Engineer: The target is an archaeal reverse transcriptase-like protein.

Target sequence: MLTIYTDGASLGNPGPMGVGVVIYRGRMRIEELSEFIGEGTNNIAEYTAIMRALETARQLGENEVHVKSDSELVVRQMNGEYKVKDPKLRPLKRKIDSLCAGLEVHFEHIPREKNGEADRLSKEAAKRGRTHQTVL

Starting binder: MSILEEYKKYKGIKDLEDLDDFMLSQKPYYLTDDPEYNAKYYIKKIAEYEEFYEELKKEGASEEVLKVVKEQIKNYKKAFKEALKELKSQ

This is the structural model for those sequences.
Amino acid sequence: MLTIYTDGASLGNPGPMGVGVVIYRGRMRIEELSEFIGEGTNNIAEYTAIMRALETARQLGENEVHVKSDSELVVRQMNGEYKVKDPKLRPLKRKIDSLCAGLEVHFEHIPREKNGEADRLSKEAAKRGRTHQTVL
Amino acid sequence: MSILEEYKKYKGIKDLEDLDDFMLSQKPYYLTDDPEYNAKYYIKKIAEYEEFYEELKKEGASEEVLKVVKEQIKNYKKAFKEALKELKSQ
């Protein structure tokens, strides 16, 4: 069983986006991601963080995955409680659903103060993206 | 609370790192699939960021900082036009 903390950040909304992911097996932190992913909205960043988390989880080979996010809207969309109508989010939702196939995946909303490591990683990634653009 | 009101509580912005830290300290705001709601959000942000730009300019912020804030205003204006186009197509 994997426990995964995810966060997406953007510098502006829209703006440069970063993804933060922290993966635990039991109490052991076994993976982390901090990735600049281009420009977009905070919702796109949140969806991309979940997608990257699930891609990594499949590579690790665990069948049960618990994904934690501080975005109540995104968690409710993942759980089918809200319809995803945004044409920029629908392809990401379809990819996430494909990545969940054959796994037992649980999405849980958590308070932002409990998501600090993923938040730090996503913010650092977004900042690296702006610095890279500035250095042209 | 507007970005200008949040900025008045902040330590000031001298360079891009300060600007990035300030912008990332703002509470995330999650847009909806409702183009009317989104259009109202964007027009409010345009006004707030225009005031923020003028305050930073008055305080002598670097040209790099002002350029980034101006580009963000441009991004909000583009997003507003897209939301309006979506409303008109309903």

Analyst: All structures and binding outcomes here are computed, and would need confirming by experiment.

Engineer: How does D20Q, in the binder's helix 2, alter recognition of the target?

Analyst: Predicted recognition worsens sharply. D20 rests against target L11 and K127 and forms a salt bridge with target R130. With glutamine, no reliable bound arrangement emerges, which suggests the negative charge matters. The starting design remains the current lead.

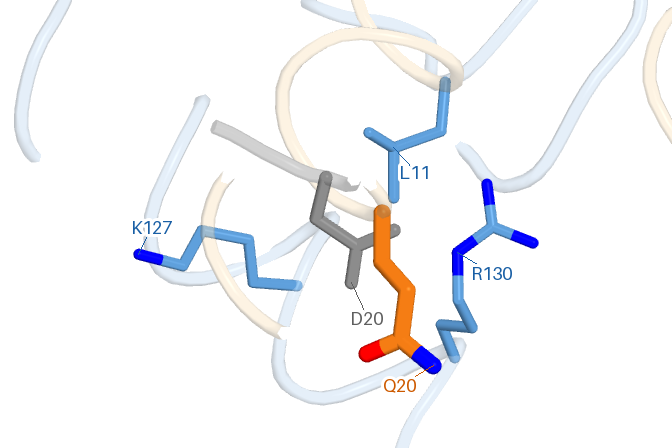
D20Q overlaid on the earlier pose near target L11, K127 and R130, with the old side chain gray, the new one orange and target residues blue. Here and below, any dashes link polar atoms that lie close in one sampled model; some don't hold up in repeat predictions, and the text doesn't count them.

Engineer: Is D21Y/L24K/Y76H likely to hurt the interaction?

Analyst: Yes, it is expected to hurt badly. In helix 2, D21 pairs with target K127, and L24 lies against target L11, K123 and K127. Y76, in helix 4, grazes target G12 and N13. The candidate cannot be placed confidently. Removing an acid and adding lysine beside target lysines may cause repulsion, though no substitution is isolated.

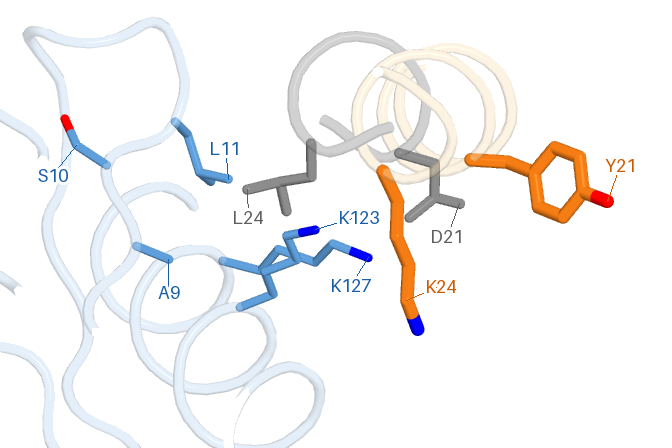
L24K and D21Y near target L11, K123 and K127.

Engineer: True or false: E17D/V68A/N75K weakens binding.

Analyst: False, predicted binding is far stronger, and this candidate becomes the current lead. D17 keeps helix 2's salt bridge to target K127. In helix 4, the smaller A68 eases away from target R130, while K75 gains a salt bridge to target E39. Binder Y29 and Y41 also gain hydrogen bonds to target N42 and N13, respectively. No single substitution can take the credit.

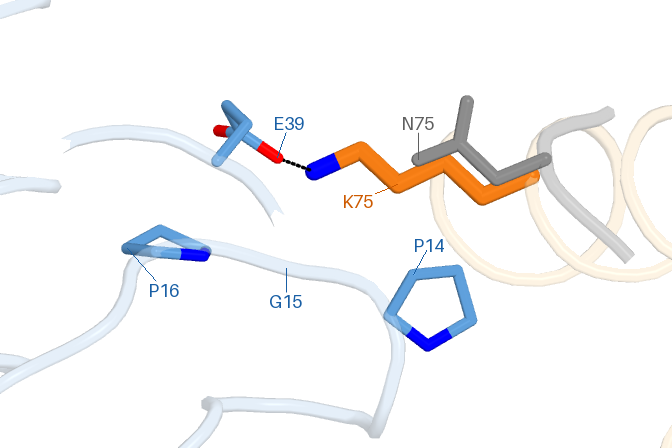
N75K near target P14, G15, P16 and E39.

Engineer: Is Q72K worse at binding than the current lead?

Analyst: Yes, it is predicted to be much worse. Q72, in helix 4, sits against target G12 and hydrogen-bonds to the backbone of target P14. Lysine yields no convincing complex, perhaps because its long, charged side chain fits this loop poorly.

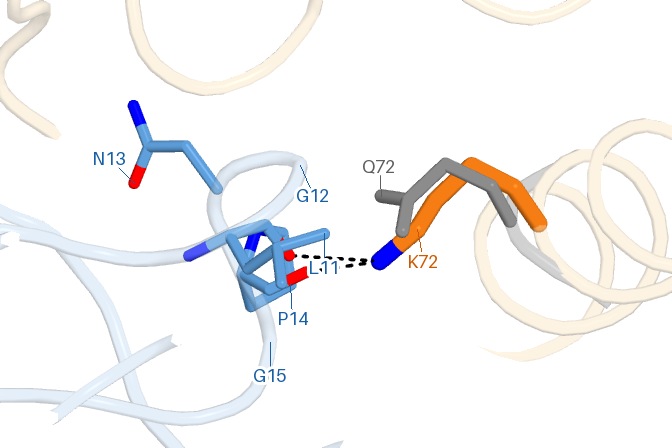
Q72K beside the target stretch from L11 to G15.

Engineer: Is D17N/D33F/Y76I a better binder than the current lead?

Analyst: No, it is modelled as a poorer one. Binder N17 trades the salt bridge with target K127 for a hydrogen bond. In the binder's loop, F33 touches target K85, D86 and P87 but loses aspartate's hydrogen bonds to the target backbone. Binder I76 loses the bond that the current lead's Y76 makes to target G12. Together, these polar losses may explain the decline.

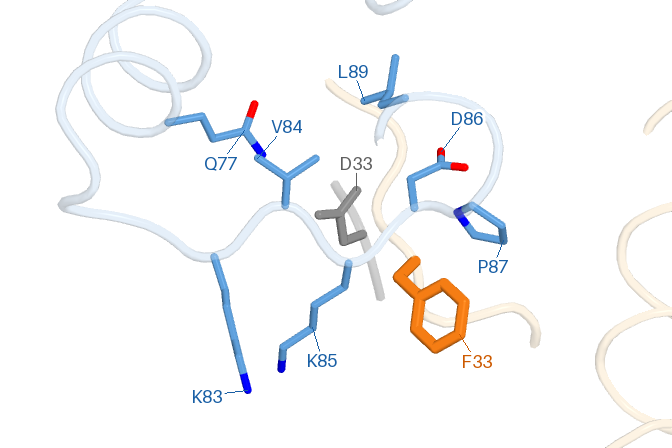
D33F near target V84, K85, D86 and P87.

Engineer: How does D17E/Y29N/K75N alter recognition?

Analyst: Predicted recognition is essentially unchanged, so the current lead stays. Binder E17 still pairs with target K127, and loop residue N29 keeps its backbone hydrogen bonds to target N13 and N42. Binder N75 gives up the bridge to target E39, which therefore seems dispensable here. With two earlier substitutions reversed, V68A looks important, though Y29N clouds that inference.

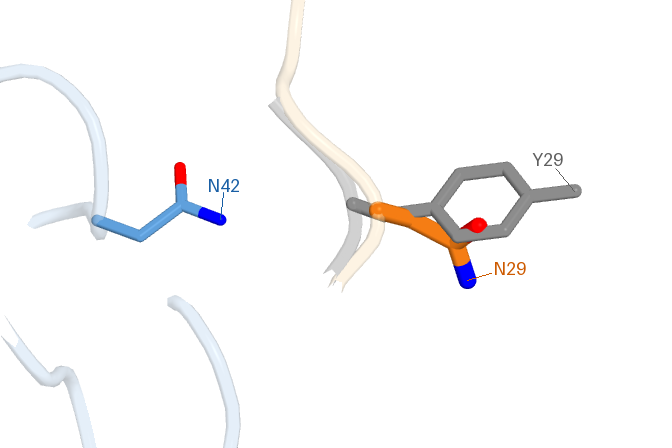
Y29N beside target N42.

Engineer: Would Q72W harm the interaction?

Analyst: Yes, the computed harm is large. Tryptophan contacts target L11, G12 and R130, but the hydrogen bond to target P14 disappears, and binder M23 loses its contact with target L11. As with lysine, glutamine's particular fit seems hard to replace.

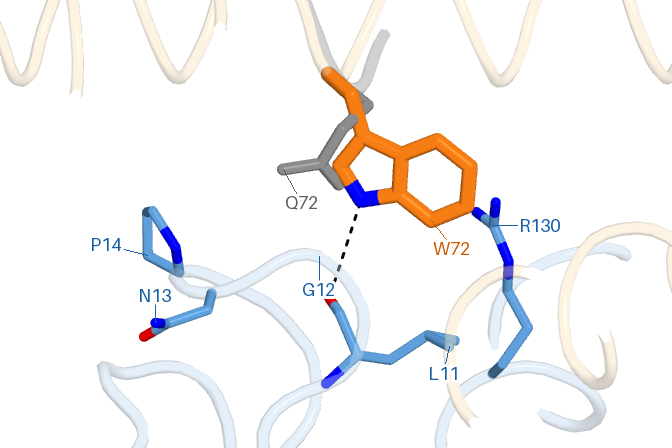
Q72W near target L11, G12, P14 and R130.

Engineer: True or false: M23K makes a weaker binder.

Analyst: True, far weaker in the prediction, with no dependable placement on the target. M23, in helix 2, makes a hydrophobic contact with target L11. Lysine has similar reach, but its charge is probably costly against that nonpolar surface.

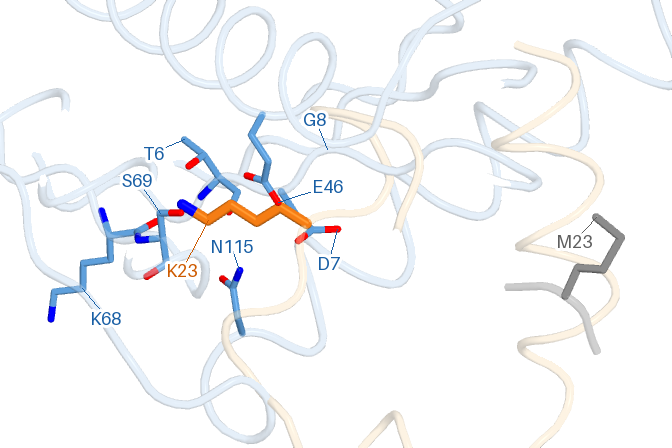
M23K overlaid on the earlier pose, with target residues including T6, D7, G8 and E46.

Engineer: Does E82Q bind worse than the current lead?

Analyst: No, it is predicted to be equivalent, and is not carried forward. E82, in helix 4, forms a salt bridge with target K88, whereas glutamine makes no lasting contact. That ion pair apparently contributes little.

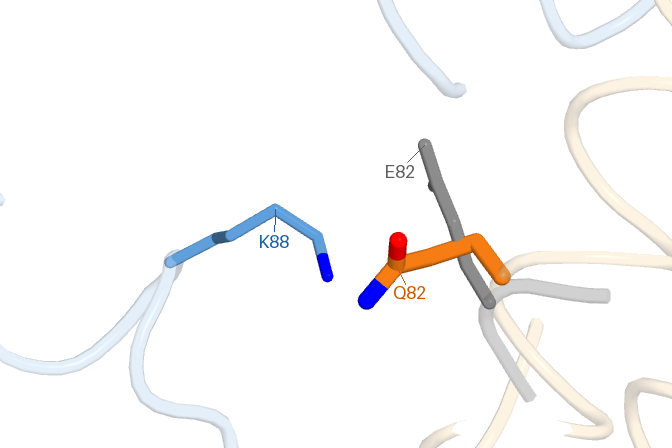
E82Q beside target K88.

Engineer: Does D17E/D20W/L24E improve on the current lead?

Analyst: No, expected binding is much poorer. Binder positions 17 and 20 lose their salt bridges to target K127 and R130, and E24 lacks leucine's contact with target K127 and its backbone bond to target K123. Binder M23, Y29 and Y41 lose contacts too, suggesting that the disturbance spreads beyond helix 2.

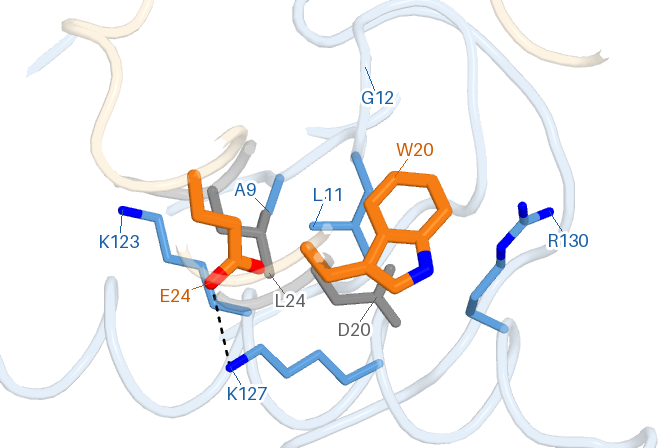
L24E and D20W near target L11, K123, K127 and R130.

Engineer: What does S25K/Y29Q/K75N do to recognition?

Analyst: Modelled recognition worsens greatly. Position 25, in helix 2, has no stable target contact either way. Binder Q29 keeps the backbone bond to target N13 but loses the one to N42, and binder N75 loses the bridge to target E39. K75N is tolerated in an earlier candidate, so the other substitutions, or the combination, are likelier causes.

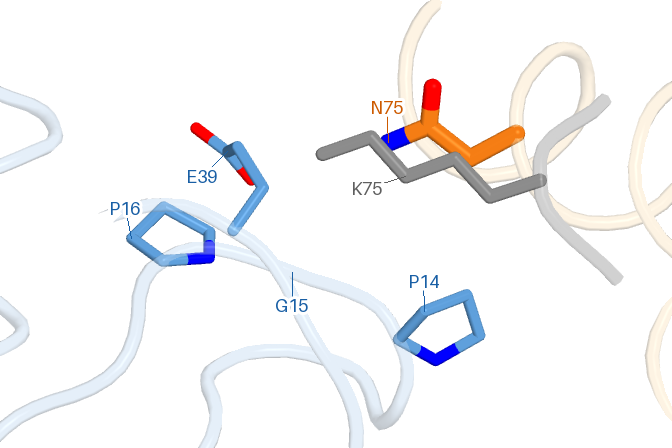
K75N near target P14, G15, P16 and E39.

Engineer: Is A68E likely to hurt the interaction?

Analyst: Yes, severely, according to the prediction. Alanine only brushes target R130, while glutamate presses against it and forms a salt bridge. However, binder Y29 loses its bond to target N42, and binder Y76 its packing against target G12. A larger side chain here may shift the binder, costing more than the new ion pair provides.

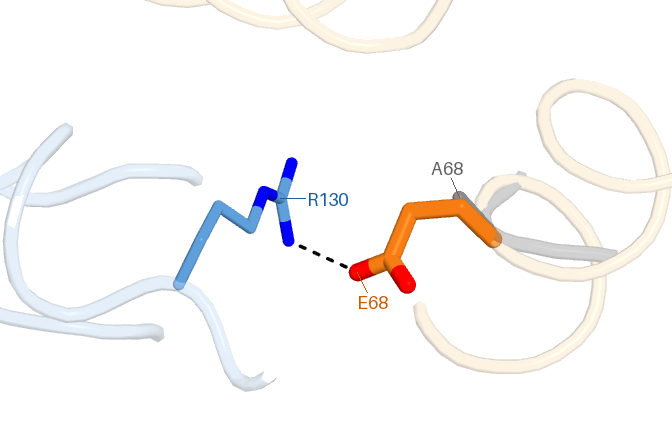
A68E beside target R130.

Engineer: True or false: L24W weakens binding.

Analyst: True, computed binding is weaker. Tryptophan keeps contact with target L11 and K123 and adds A9, S10 and A126, but loses the backbone bond to K123. Neither it nor binder D20 now lies against target K127. The ring may cover more surface while seating the helix less well.

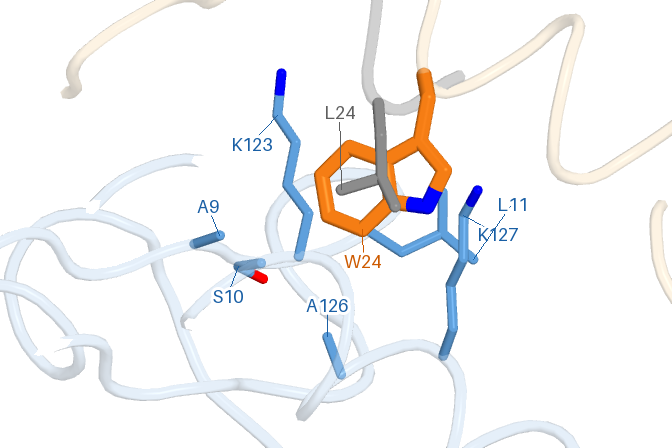
L24W among target A9, S10, L11, K123, A126 and K127.

Engineer: Is P28I/Y29T/Q72E worse than the current lead?

Analyst: Yes, it is predicted to be far worse, with no trustworthy bound structure. In the current lead, loop residue P28 touches target R112, Y29 bonds to target N13 and N42, and Q72 bonds to target P14. Charged glutamate cannot donate glutamine's hydrogen bond, a plausible cause, though the loop substitutions may contribute.

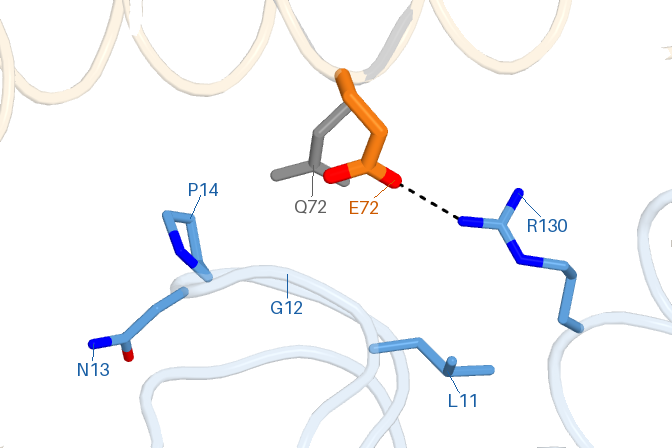
Q72E near target G12, N13, P14 and R130.

Engineer: Is Y37K a better binder than the current lead?

Analyst: Yes, it is predicted to bind better, and becomes the current lead. Position 37, in helix 3, makes no persistent target contact as tyrosine or lysine. Binder Y30 gains packing against target N43, but that also appears with S25K/Y29Q/K75N, so the contacts do not clearly explain the gain.

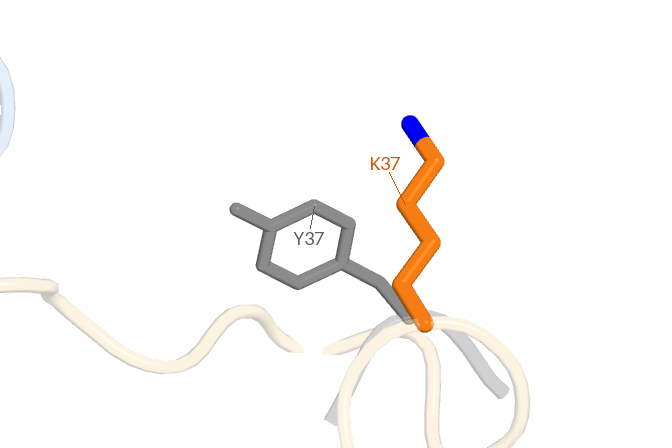
Y37K, with no target residue close enough to draw.

Engineer: How does I43E affect recognition?

Analyst: Computed recognition stays about the same, and the current lead is retained. Neither isoleucine nor glutamate at this helix 3 position engages the target steadily, which probably explains the tolerance.

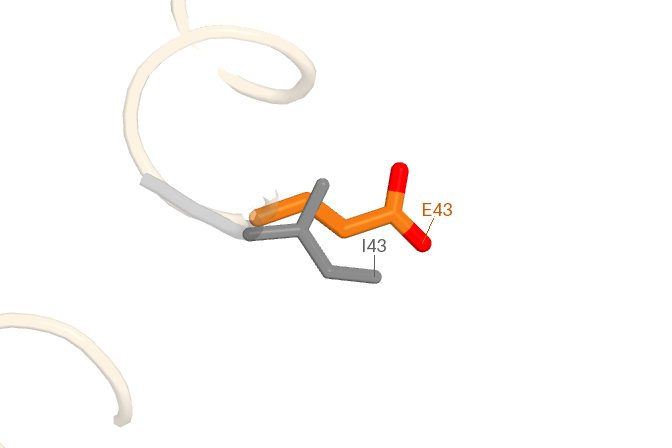
I43E, with no target residue close enough to draw.

Engineer: Would D21K/Y29P/A68I damage the interaction?

Analyst: Yes, the expected damage is large. Binder K21 loses the salt bridge to target K127, and binder I68, like alanine, only skims target R130. Binder P29, lacking a backbone NH, keeps the bond to target N42 but loses that to N13. Binder D20, P28 and Y41 also lose contacts. Charge reversal and proline are both plausible causes.

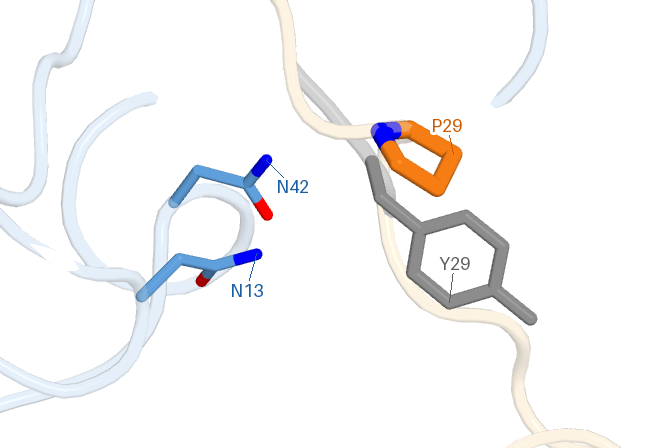
Y29P beside target N13 and N42.

Engineer: True or false: L16P makes a weaker binder.

Analyst: True, modelled binding weakens. L16 has only a glancing contact with target T134, and proline has no steady one. That small loss explains little. More likely, proline distorts helix 2 just ahead of its acidic interface residues.

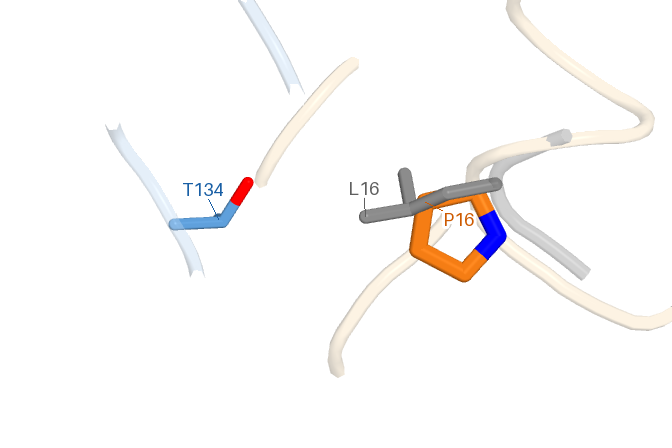
L16P near target T134.

Engineer: Is Y30R/L31Y/E82Y worse at binding than the current lead?

Analyst: Yes, far worse by prediction, and its position on the target is uncertain. In the binder's loop, Y30 nestles against target N42, N43, E46 and S71, hydrogen-bonding to E46. Binder L31 touches target T41 and bonds through its backbone to target N43. Binder E82 hardly reaches target K88 here and tolerates glutamine, so suspicion falls on the loop substitutions.

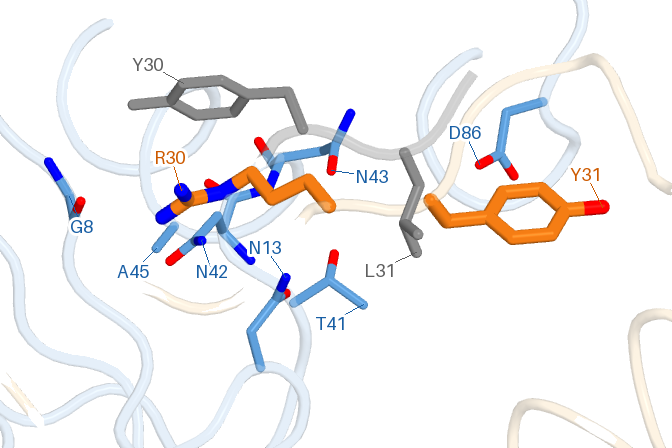
Y30R and L31Y overlaid on the earlier pose, near target T41, N42 and N43.

Engineer: Which design comes out best overall?

Analyst: The one carrying E17D/Y37K/V68A/N75K. It is predicted to bind far better than the start, with a confidently modelled interface.

Final sequence: MSILEEYKKYKGIKDLDDLDDFMLSQKPYYLTDDPEKNAKYYIKKIAEYEEFYEELKKEGASEEVLKAVKEQIKKYKKAFKEALKELKSQ

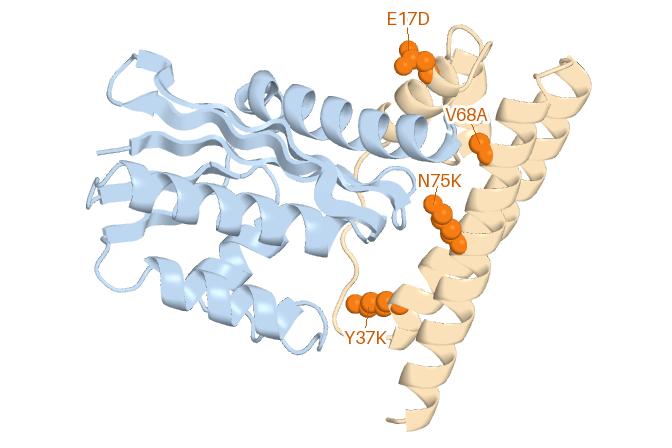
The final complex, with the target pale blue, the binder pale orange and side chains that differ from the start as orange spheres.

Engineer: What does this target want from a binder?

Analyst: Along helix 2, the predictions favor acids at 17, 20 and 21 facing target K127 and R130, with nonpolar M23 and L24 against target L11. In the binder's loop, they favor keeping the packing of P28, Y30 and L31, position 29's backbone bonds to target N13 and N42, and D33's bonds to the backbone of target K85 and D86, though this evidence comes from combined substitutions.

Binder Y41, Q72 and Y76 supply hydrogen bonds to the target loop from G12 to P14, with glutamine at 72 especially well supported. Small alanine appears to suit binder position 68, and lysine is favored over tyrosine at 37 for unclear reasons. The salt bridges from binder positions 75 and 82 seem optional.

The predictions disfavor neutralising binder D20, adding positive charge to helix 2's contact face, proline at 16, tryptophan at 24 or 72, and glutamate at 68. They favor preserving the existing fit over adding a contact that displaces others.